The target was the KTSC domain-containing protein from Eikenella: MHHQFVSSSNLLSVGYEYPVLEVRFKHGGCYQYHGVPEGVYHELLNAPSKGRYLHYQIKPFYPCYKVF

The starting antibody Fv, numbered sequentially along each chain: VH: QVQLVQSGAEVKKPGASVKVSCKASGYTFTSDEMHWVRQAPGQGLEWMGRIYPRLGITKYAPRLQDRVTMTRDTSTSTVYMELSSLRSEDTAVYYCARLRTGFAEDYWGQGTTVTVSS VL: DVVMTQSPLSLPVTLGQPASISCKSSQSLLTANGNNMLHWFQQRPGQSPRRLIYKASNRDSGVPDRFSGSGSGTDFTLKISRVEAEDVGVYYCMQGTTEPLTFGQGTRLEIK

Computed backbone of the complex, before any changes:
């Protein structure tokens, strides 16, 4: 899955292949969120705080699976 | 409680257009994706496309891409599907639906019958 | 497009007996995390579709436990352990990995 680096205190990079959002954290973990609308991915990319967006708008609503 | 209420049945002539509405209630309309699926008489289900209401981002099935347009009105929590250059094979029941993988629930509108006849 | 093939297309069943419906996809629906993006829908006569099973084996809320899903990759099965009169309808599988999202042709379940 193609990733792009992001400006964030906690997130290293994000990737998206409909409907899967993949997030790589600076601490080394990588997680997939399933059933994520394309629009939610775009909103994450443009959020002032991507960590807060992930925490409040993604984690409560989409099942999460650890990749590594 | 989630509800998806669609506009009423329509009869159209070949070459015309139809615009079906789907009004949502009972959830955060703008942050959840809406799909359109149709079913010709006695036939199976065909996915037509999807819309993300907050940004208006759409994706259409390639077979229909040249004829289908999906829009929304966030002030009324309504999505629209417009199909142009109608043919007799477009006669079907048209459904809006919240189709979500990874969730225990989906929701479907009641269906809108569109009949295309000369 | 991913082709979804169901069998049988017509399934007459005696009340109280088991029923089994096969769905095969032209490509694997298995994600890297071991999730199969295959879903089952029921359409009762005159009604909108309703999802029964998501991700191959997870029952939707309110779906009776006599419905179960299994399979992986390209081969999937929906089972009804004891068919009831309310189970009459058409059953569809759908893949959720690749757009356009695609359905099987449907299996019509009838009480004989």
């Amino acid at each position: 899955m193609h990733h792009q680096f992001v400006s964030s205190s906690n997130l290293l990079s994000v990737g998206y292949e409909y409907p899967v959002l993949e997030v790589r954290f600076k601490h080394g973990g990588c997680y997939q969120y399933h059933g994520v609308p394309e629009g939610v991915y775009h909103e994450l990319l443009n959020a002032p705080s991507k960590g807060r967006y992930l925490h409040y708008q993604i984690k409560p609503f989409y099942p999460c699976y650890k990749v590594f | 409680q989630v509800q998806l209420v669609q506009s009423g049945a329509e009869v159209k002539k070949p070459g015309a257009s139809v615009k079906v509405s789907c009004k949502a209630s009972g959830y955060t309309f703008t942050s959840d994706e809406m799909h359109w699926v149709r079913q010709a008489p006695g036939q199976g289900l065909e996915w037509m496309g999807r819309i993300y209401p907050r940004l208006g981002i759409t994706k259409y099935a390639p077979r229909l891409q040249d004829r289908v347009t999906m829009t929304r009105d966030t002030s009324t929590s309504t999505v629209y599907m417009e199909l142009s250059s109608l043919r007799s094979e477009d006669t079907a029941v048209y459904y809006c639906a919240r189709l979500r993988t990874g969730f225990a629930e989906d929701y479907w509108g009641q269906g809108t019958t569109v009949t295309v006849s000369s | 497009d991913v082709v979804m093939t169901q069998s049988p297309l017509s399934l007459p069943v005696t009340l109280g007996q088991p029923a089994s419906i096969s769905c095969k996809s032209s490509q694997s629906l298995l994600t890297a995390n071991g999730n199969n993006m295959l879903h089952w829908f029921q359409q009762r006569p005159g009604q909108s579709p309703r999802r029964l099973i998501y991700k191959a084996s997870n029952r939707d809320s309110g779906v009776p436990d006599r419905f179960s899903g299994s399979g992986s990759g390209t081969d999937f099965t929906l089972k009804i352990s004891r068919v009831e009169a309310e189970d009459v309808g058409v059953y569809y599988c759908m893949q959720g990995t690749t757009e356009p999202l695609t359905f099987g042709q449907g299996t019509r379940l009838e009480i004989k």

All structures and binding effects described here were predicted by computation, and none was measured.

## Variant 1: VH F103E + VL N35I

Predicted affinity hardly moved with VH F103E + VL N35I, so the starting Fv remained the working design. VH F103 had grazed target F61, whereas the glutamate lay against target P63. VL I35 turned the asparagine's marginal contact with target H34 and Y65 into closer packing, without a net benefit for the pair.

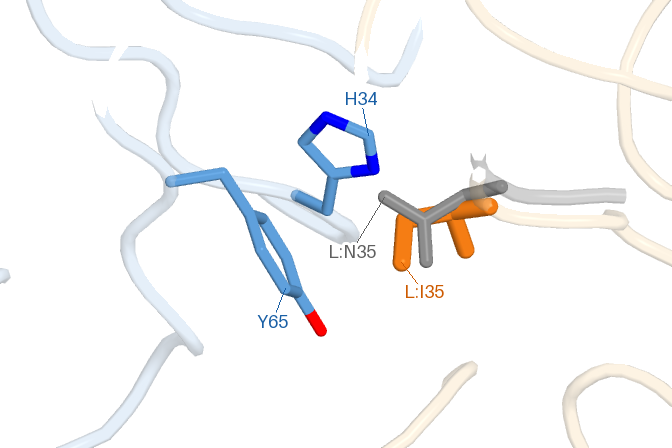
VL N35I, with the old side chain in gray, the new one in orange, and target H34 and Y65 in blue. Here and below, any dashes link polar atoms that lie close in one sampled model; a bond that most other predictions lack is treated as absent in the text.

## Variant 2: VL G96S

VL G96S was predicted to be tolerated but no better, and was not kept. Glycine and serine both only brushed target P19. Elsewhere, VH F103 gained packing against target P63 and VL N33 a hydrogen bond to target H34, apparently to little effect.

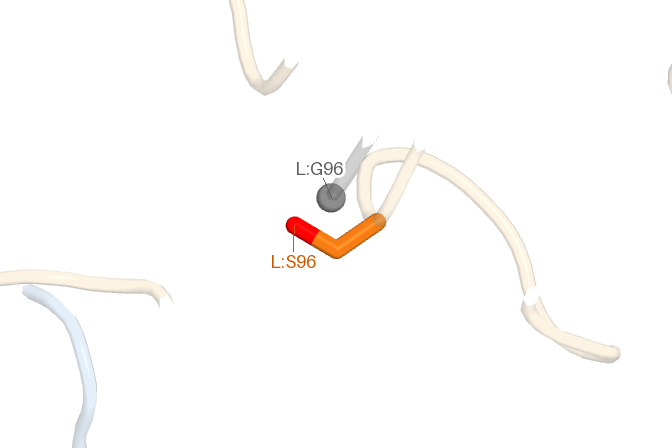
VL G96S, with no target residue near enough to draw.

## Variant 3: VH R50K + VL K55R

The modelled interaction became far weaker with VH R50K + VL K55R, and the pair was dropped. VH R50 had rested against target Y18 and formed a salt bridge with target E38, while VL K55 had hydrogen-bonded to target Y65. The variant could not be placed reliably. Both replacements preserved charge, so side-chain shape or hydrogen-bond geometry probably mattered at one or both sites.

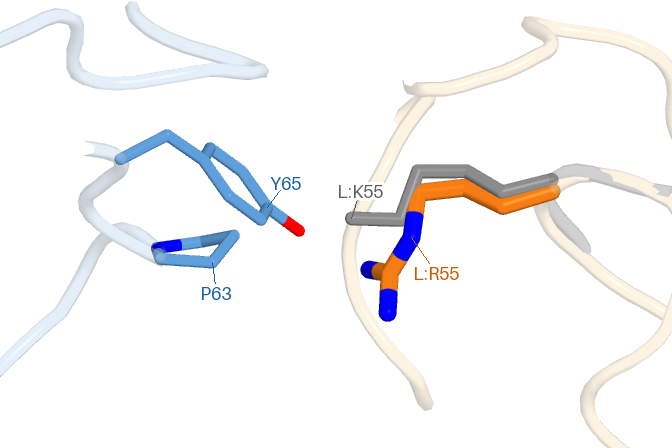
VL K55R, laid onto the earlier design's pose, with target P63 and Y65.

## Variant 4: VH Y52M + VH F103Q

Predicted affinity fell sharply with VH Y52M + VH F103Q, which was discarded. VH Y52 had covered target P37, G39, V40 and E43 and hydrogen-bonded to that glutamate, while VH F103 had only skimmed target F61. No dependable pose emerged. Losing the tyrosine's ring and hydroxyl was a plausible cause, but neither replacement was tested alone.

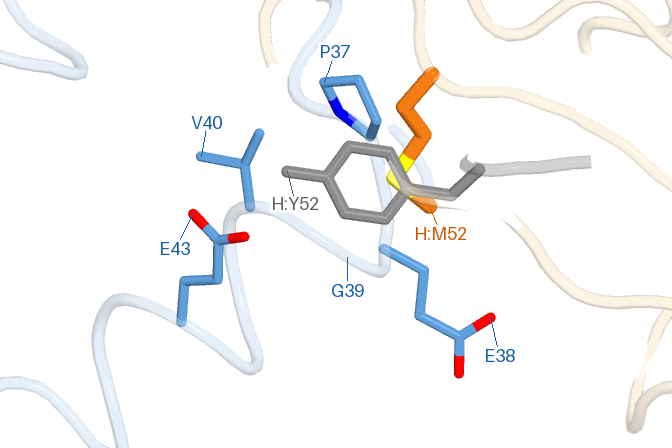
VH Y52M with target P37, E38, G39, V40 and E43.

## Variant 5: VH L55V

VH L55V was predicted to be damaging, so leucine stayed. It had lain against G39 and E43 on a target helix. The shorter, beta-branched valine may not have reached that surface, although its pose was too uncertain to tell.

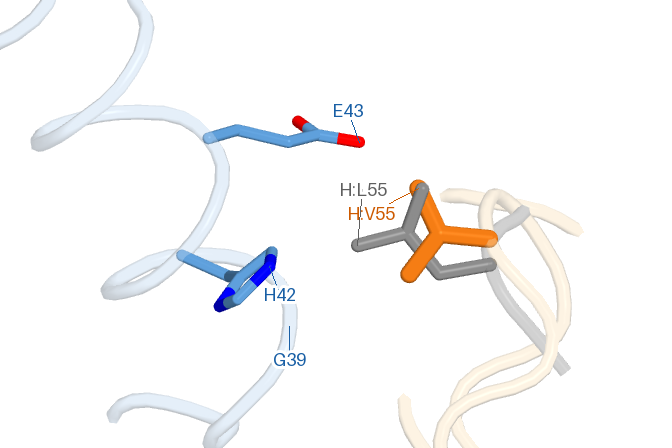
VH L55V with target G39, H42 and E43.

## Variant 6: VH T101G + VL N33D

VH T101G + VL N33D made the modelled interaction much weaker and was rejected. VH T101 had sat loosely by target P19, H34 and G35, while VL N33 had hydrogen-bonded to target Q32 and leaned on target Y65. Glycine may have loosened CDR-H3, or aspartate may have brought an unwelcome charge, but there was no trustworthy pose to check.

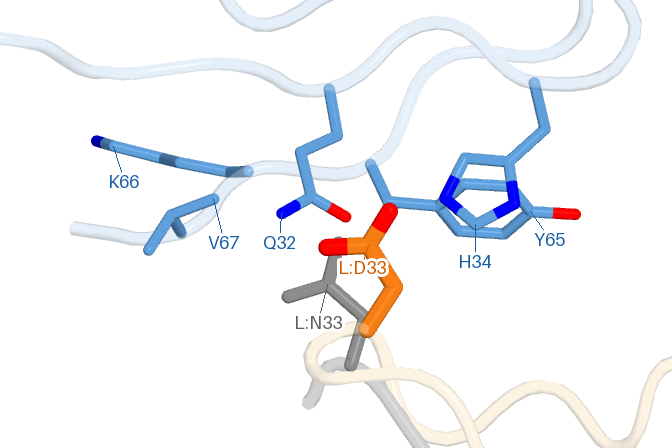
VL N33D, laid onto the earlier design's pose, with target Q32, H34, Y65, K66 and V67.

## Variant 7: VH R54M

With VH R54M, predicted affinity fell steeply, and the working design kept its arginine. That side chain had packed against target E43 and formed a salt bridge with it. The new binding geometry was unresolved, but neutral methionine probably left this acidic spot without a positive partner.

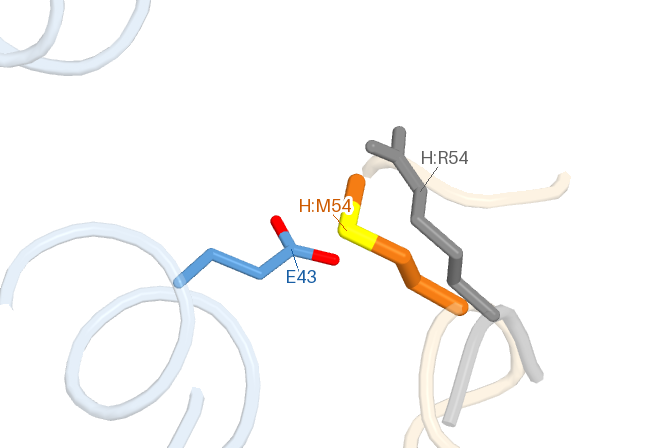
VH R54M, laid onto the earlier design's pose, with target E43.

## Variant 8: VH S31R

Predicted affinity rose with VH S31R, which entered the working design. The small CDR-H1 serine had scarcely reached target V40 and Y62. Arginine extended to target Q57, packing against it and hydrogen-bonding to both its side chain and its backbone. Its length and hydrogen-bond donors likely explained the gain. New packing also appeared between VH E33 and target Y18, and between VH F103 and target G35 and P63.

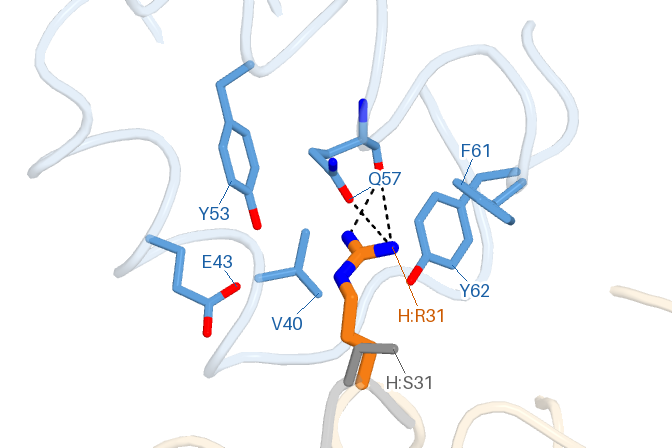
VH S31R with target V40, E43, Y53, Q57, F61 and Y62.

## Variant 9: VH R54G + VL N35D

VH R54G + VL N35D left the modelled interaction about as strong as before and was not adopted. Glycine gave up the salt bridge to target E43, and VH F103 lost its packing against target G35. However, VH R31 now paired with target E43 and hydrogen-bonded to target Y53, while VL D35 hydrogen-bonded to target H34, where asparagine had only packed. Compensation by VH R31, absent from variant 7, could explain why losing VH R54 was tolerated here, though VL D35 may also have helped.

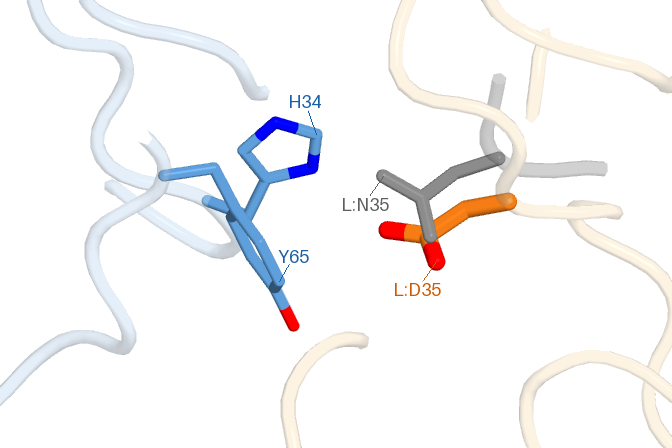
VL N35D with target H34 and Y65.

## Variant 10: VH F103V + VL L101I

Predicted affinity held steady with VH F103V + VL L101I, and the working design was unchanged. VH F103 had spanned target G35, Y62 and P63, of which valine retained only the proline. Neither residue at VL 101 made a lasting target contact, while VL N35 gained a hydrogen bond to target H34. The ring at VH 103 seemed dispensable in this setting.

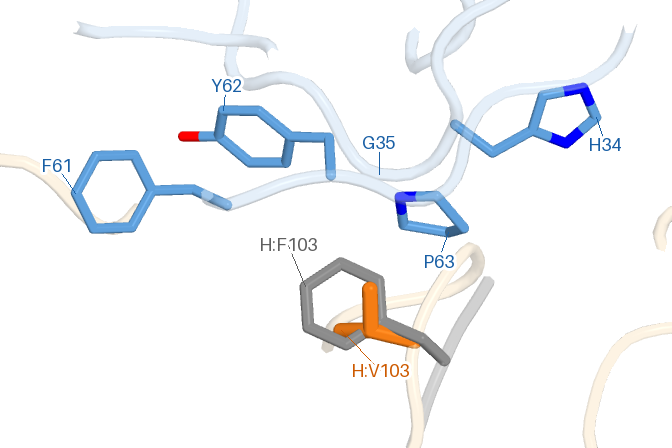
VH F103V with target H34, G35, F61, Y62 and P63.

## Variant 11: VH R31Q

VH R31Q was predicted to be severely damaging and was set aside. Arginine had held target Q57 through packing and hydrogen bonds, whereas the glutamine variant found no convincing pose. Glutamine can also donate hydrogen bonds, so arginine's greater reach or its charge was probably needed.

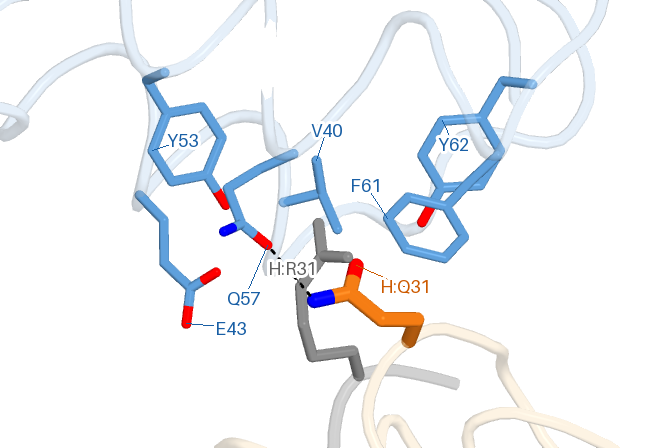
VH R31Q with target V40, E43, Y53, Q57, F61 and Y62.

## Variant 12: VH T101F + VL G96S

The modelled interaction grew stronger with VH T101F + VL G96S, and both replacements were carried forward. VH T101 had made only glancing contact with target Y18, P19 and G35, whereas phenylalanine settled against target Y18. VL S96 stayed peripheral, like the glycine before it. VL K55 gained a hydrogen bond to target H34, and VH L55 lost its packing against target G39. Aromatic packing was the likelier source of the gain, since VL G96S alone had been neutral, albeit in an earlier background.

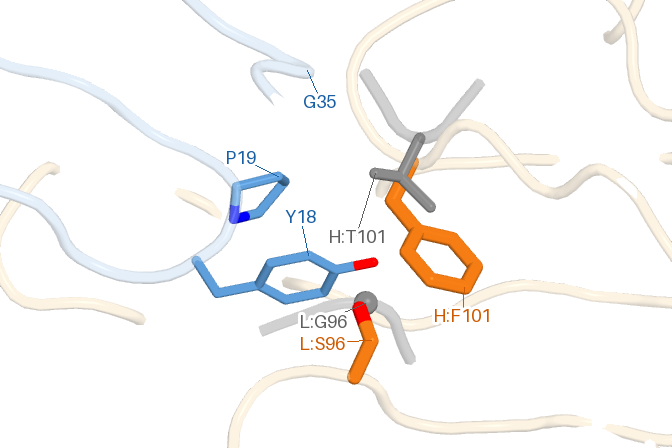
VH T101F + VL G96S with target Y18, P19 and G35.

## Variant 13: VL N33V

VL N33V was predicted to be advantageous and joined the working design. By this stage the asparagine had been resting against target M1. Valine instead nestled against Q32, Y65 and V67 on the target's strands, a partly hydrophobic patch that plausibly suited a compact nonpolar side chain.

Other contacts shifted too. VH H35 gained a hydrogen bond to target Y18, VH L55 returned to target G39, VL M37 moved from target P19 to H34, and VL K55 lost its bond to target H34.

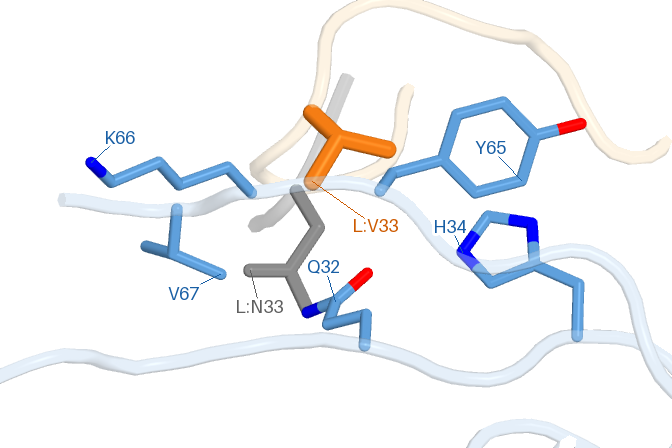
VL N33V, with the old binder laid onto the new pose, beside target Q32, H34, Y65, K66 and V67.

## Variant 14: VH R31S + VL V33N

The double reversion VH R31S + VL V33N caused a large fall in predicted affinity and was not kept. Serine surrendered the hold on target Q57 and merely brushed target P37, V40 and Y62. Asparagine packed against and hydrogen-bonded to target Q32, but no longer covered target Y65 and V67. VH H35 and VL L101 also lost contacts with target Y18. The result agreed with variants 8 and 13 without showing each reversion's share.

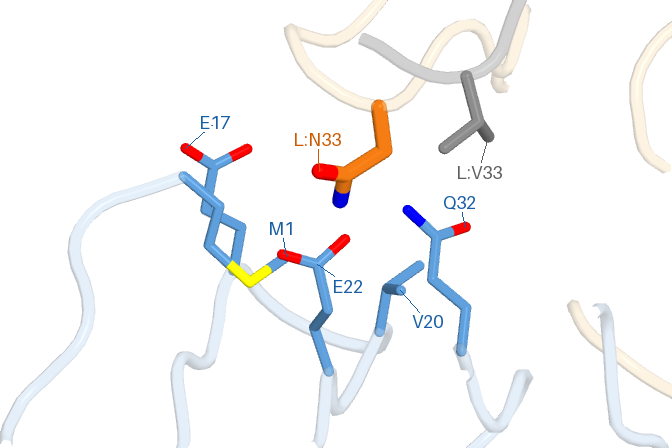
VL V33N, with the old binder laid onto the new pose, beside target M1, E17, V20, E22 and Q32.

## Variant 15: VH Y52H + VH F101M

VH Y52H + VH F101M greatly weakened the modelled interaction, so the working design stood. VH Y52 had lain across target P37, G39, V40 and E43, hydrogen-bonding to the last, and VH F101 had covered target Y18 and P19. The variant's placement was unreliable. Histidine's shorter reach, methionine's lack of a ring, or both could have been responsible.

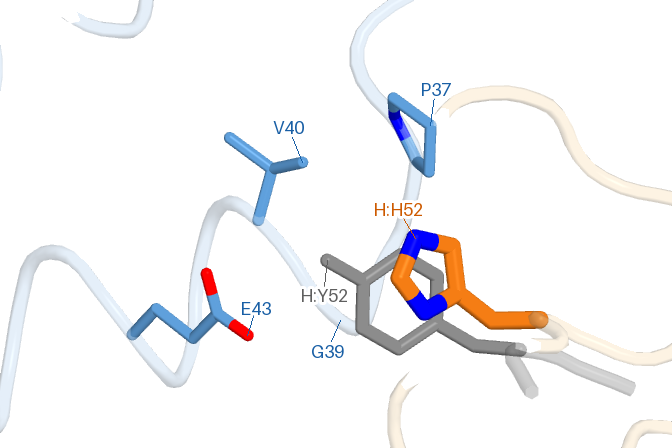
VH Y52H with target P37, G39, V40 and E43.

## The resulting design and the target's preferences

The best design was variant 13, carrying VH S31R + VH T101F + VL N33V + VL G96S: VH: QVQLVQSGAEVKKPGASVKVSCKASGYTFTRDEMHWVRQAPGQGLEWMGRIYPRLGITKYAPRLQDRVTMTRDTSTSTVYMELSSLRSEDTAVYYCARLRFGFAEDYWGQGTTVTVSS VL: DVVMTQSPLSLPVTLGQPASISCKSSQSLLTAVGNNMLHWFQQRPGQSPRRLIYKASNRDSGVPDRFSGSGSGTDFTLKISRVEAEDVGVYYCMQSTTEPLTFGQGTRLEIK

Its predicted affinity was far above that of the starting Fv, and its interface was modelled with moderate confidence.

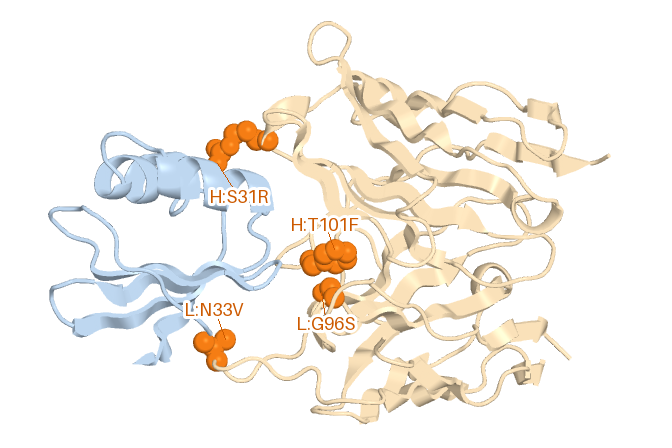
The whole final complex, with the target in pale blue, the binder in pale orange and the side chains that differ from the start as orange spheres.

The predictions favored a long, positive arginine at VH 31 to reach target Q57, and a compact nonpolar valine at VL 33 against target Q32, Y65 and V67. They also favored phenylalanine at VH 101 against target Y18 and P19, though it was only tested alongside VL S96. Along target P37 to E43, they favored keeping tyrosine at VH 52, leucine at VH 55 and a positive partner for target E43, normally VH R54. VH 103 and VL 35 appeared more permissive.

The models argued against shorter polar residues at VH 31, valine at VH 55, and removing the charge at VH 54 without compensation. Paired replacements also counselled caution with VH Y52, with VH R50 at target E38 and with VL K55 at target Y65, even for swaps that looked conservative.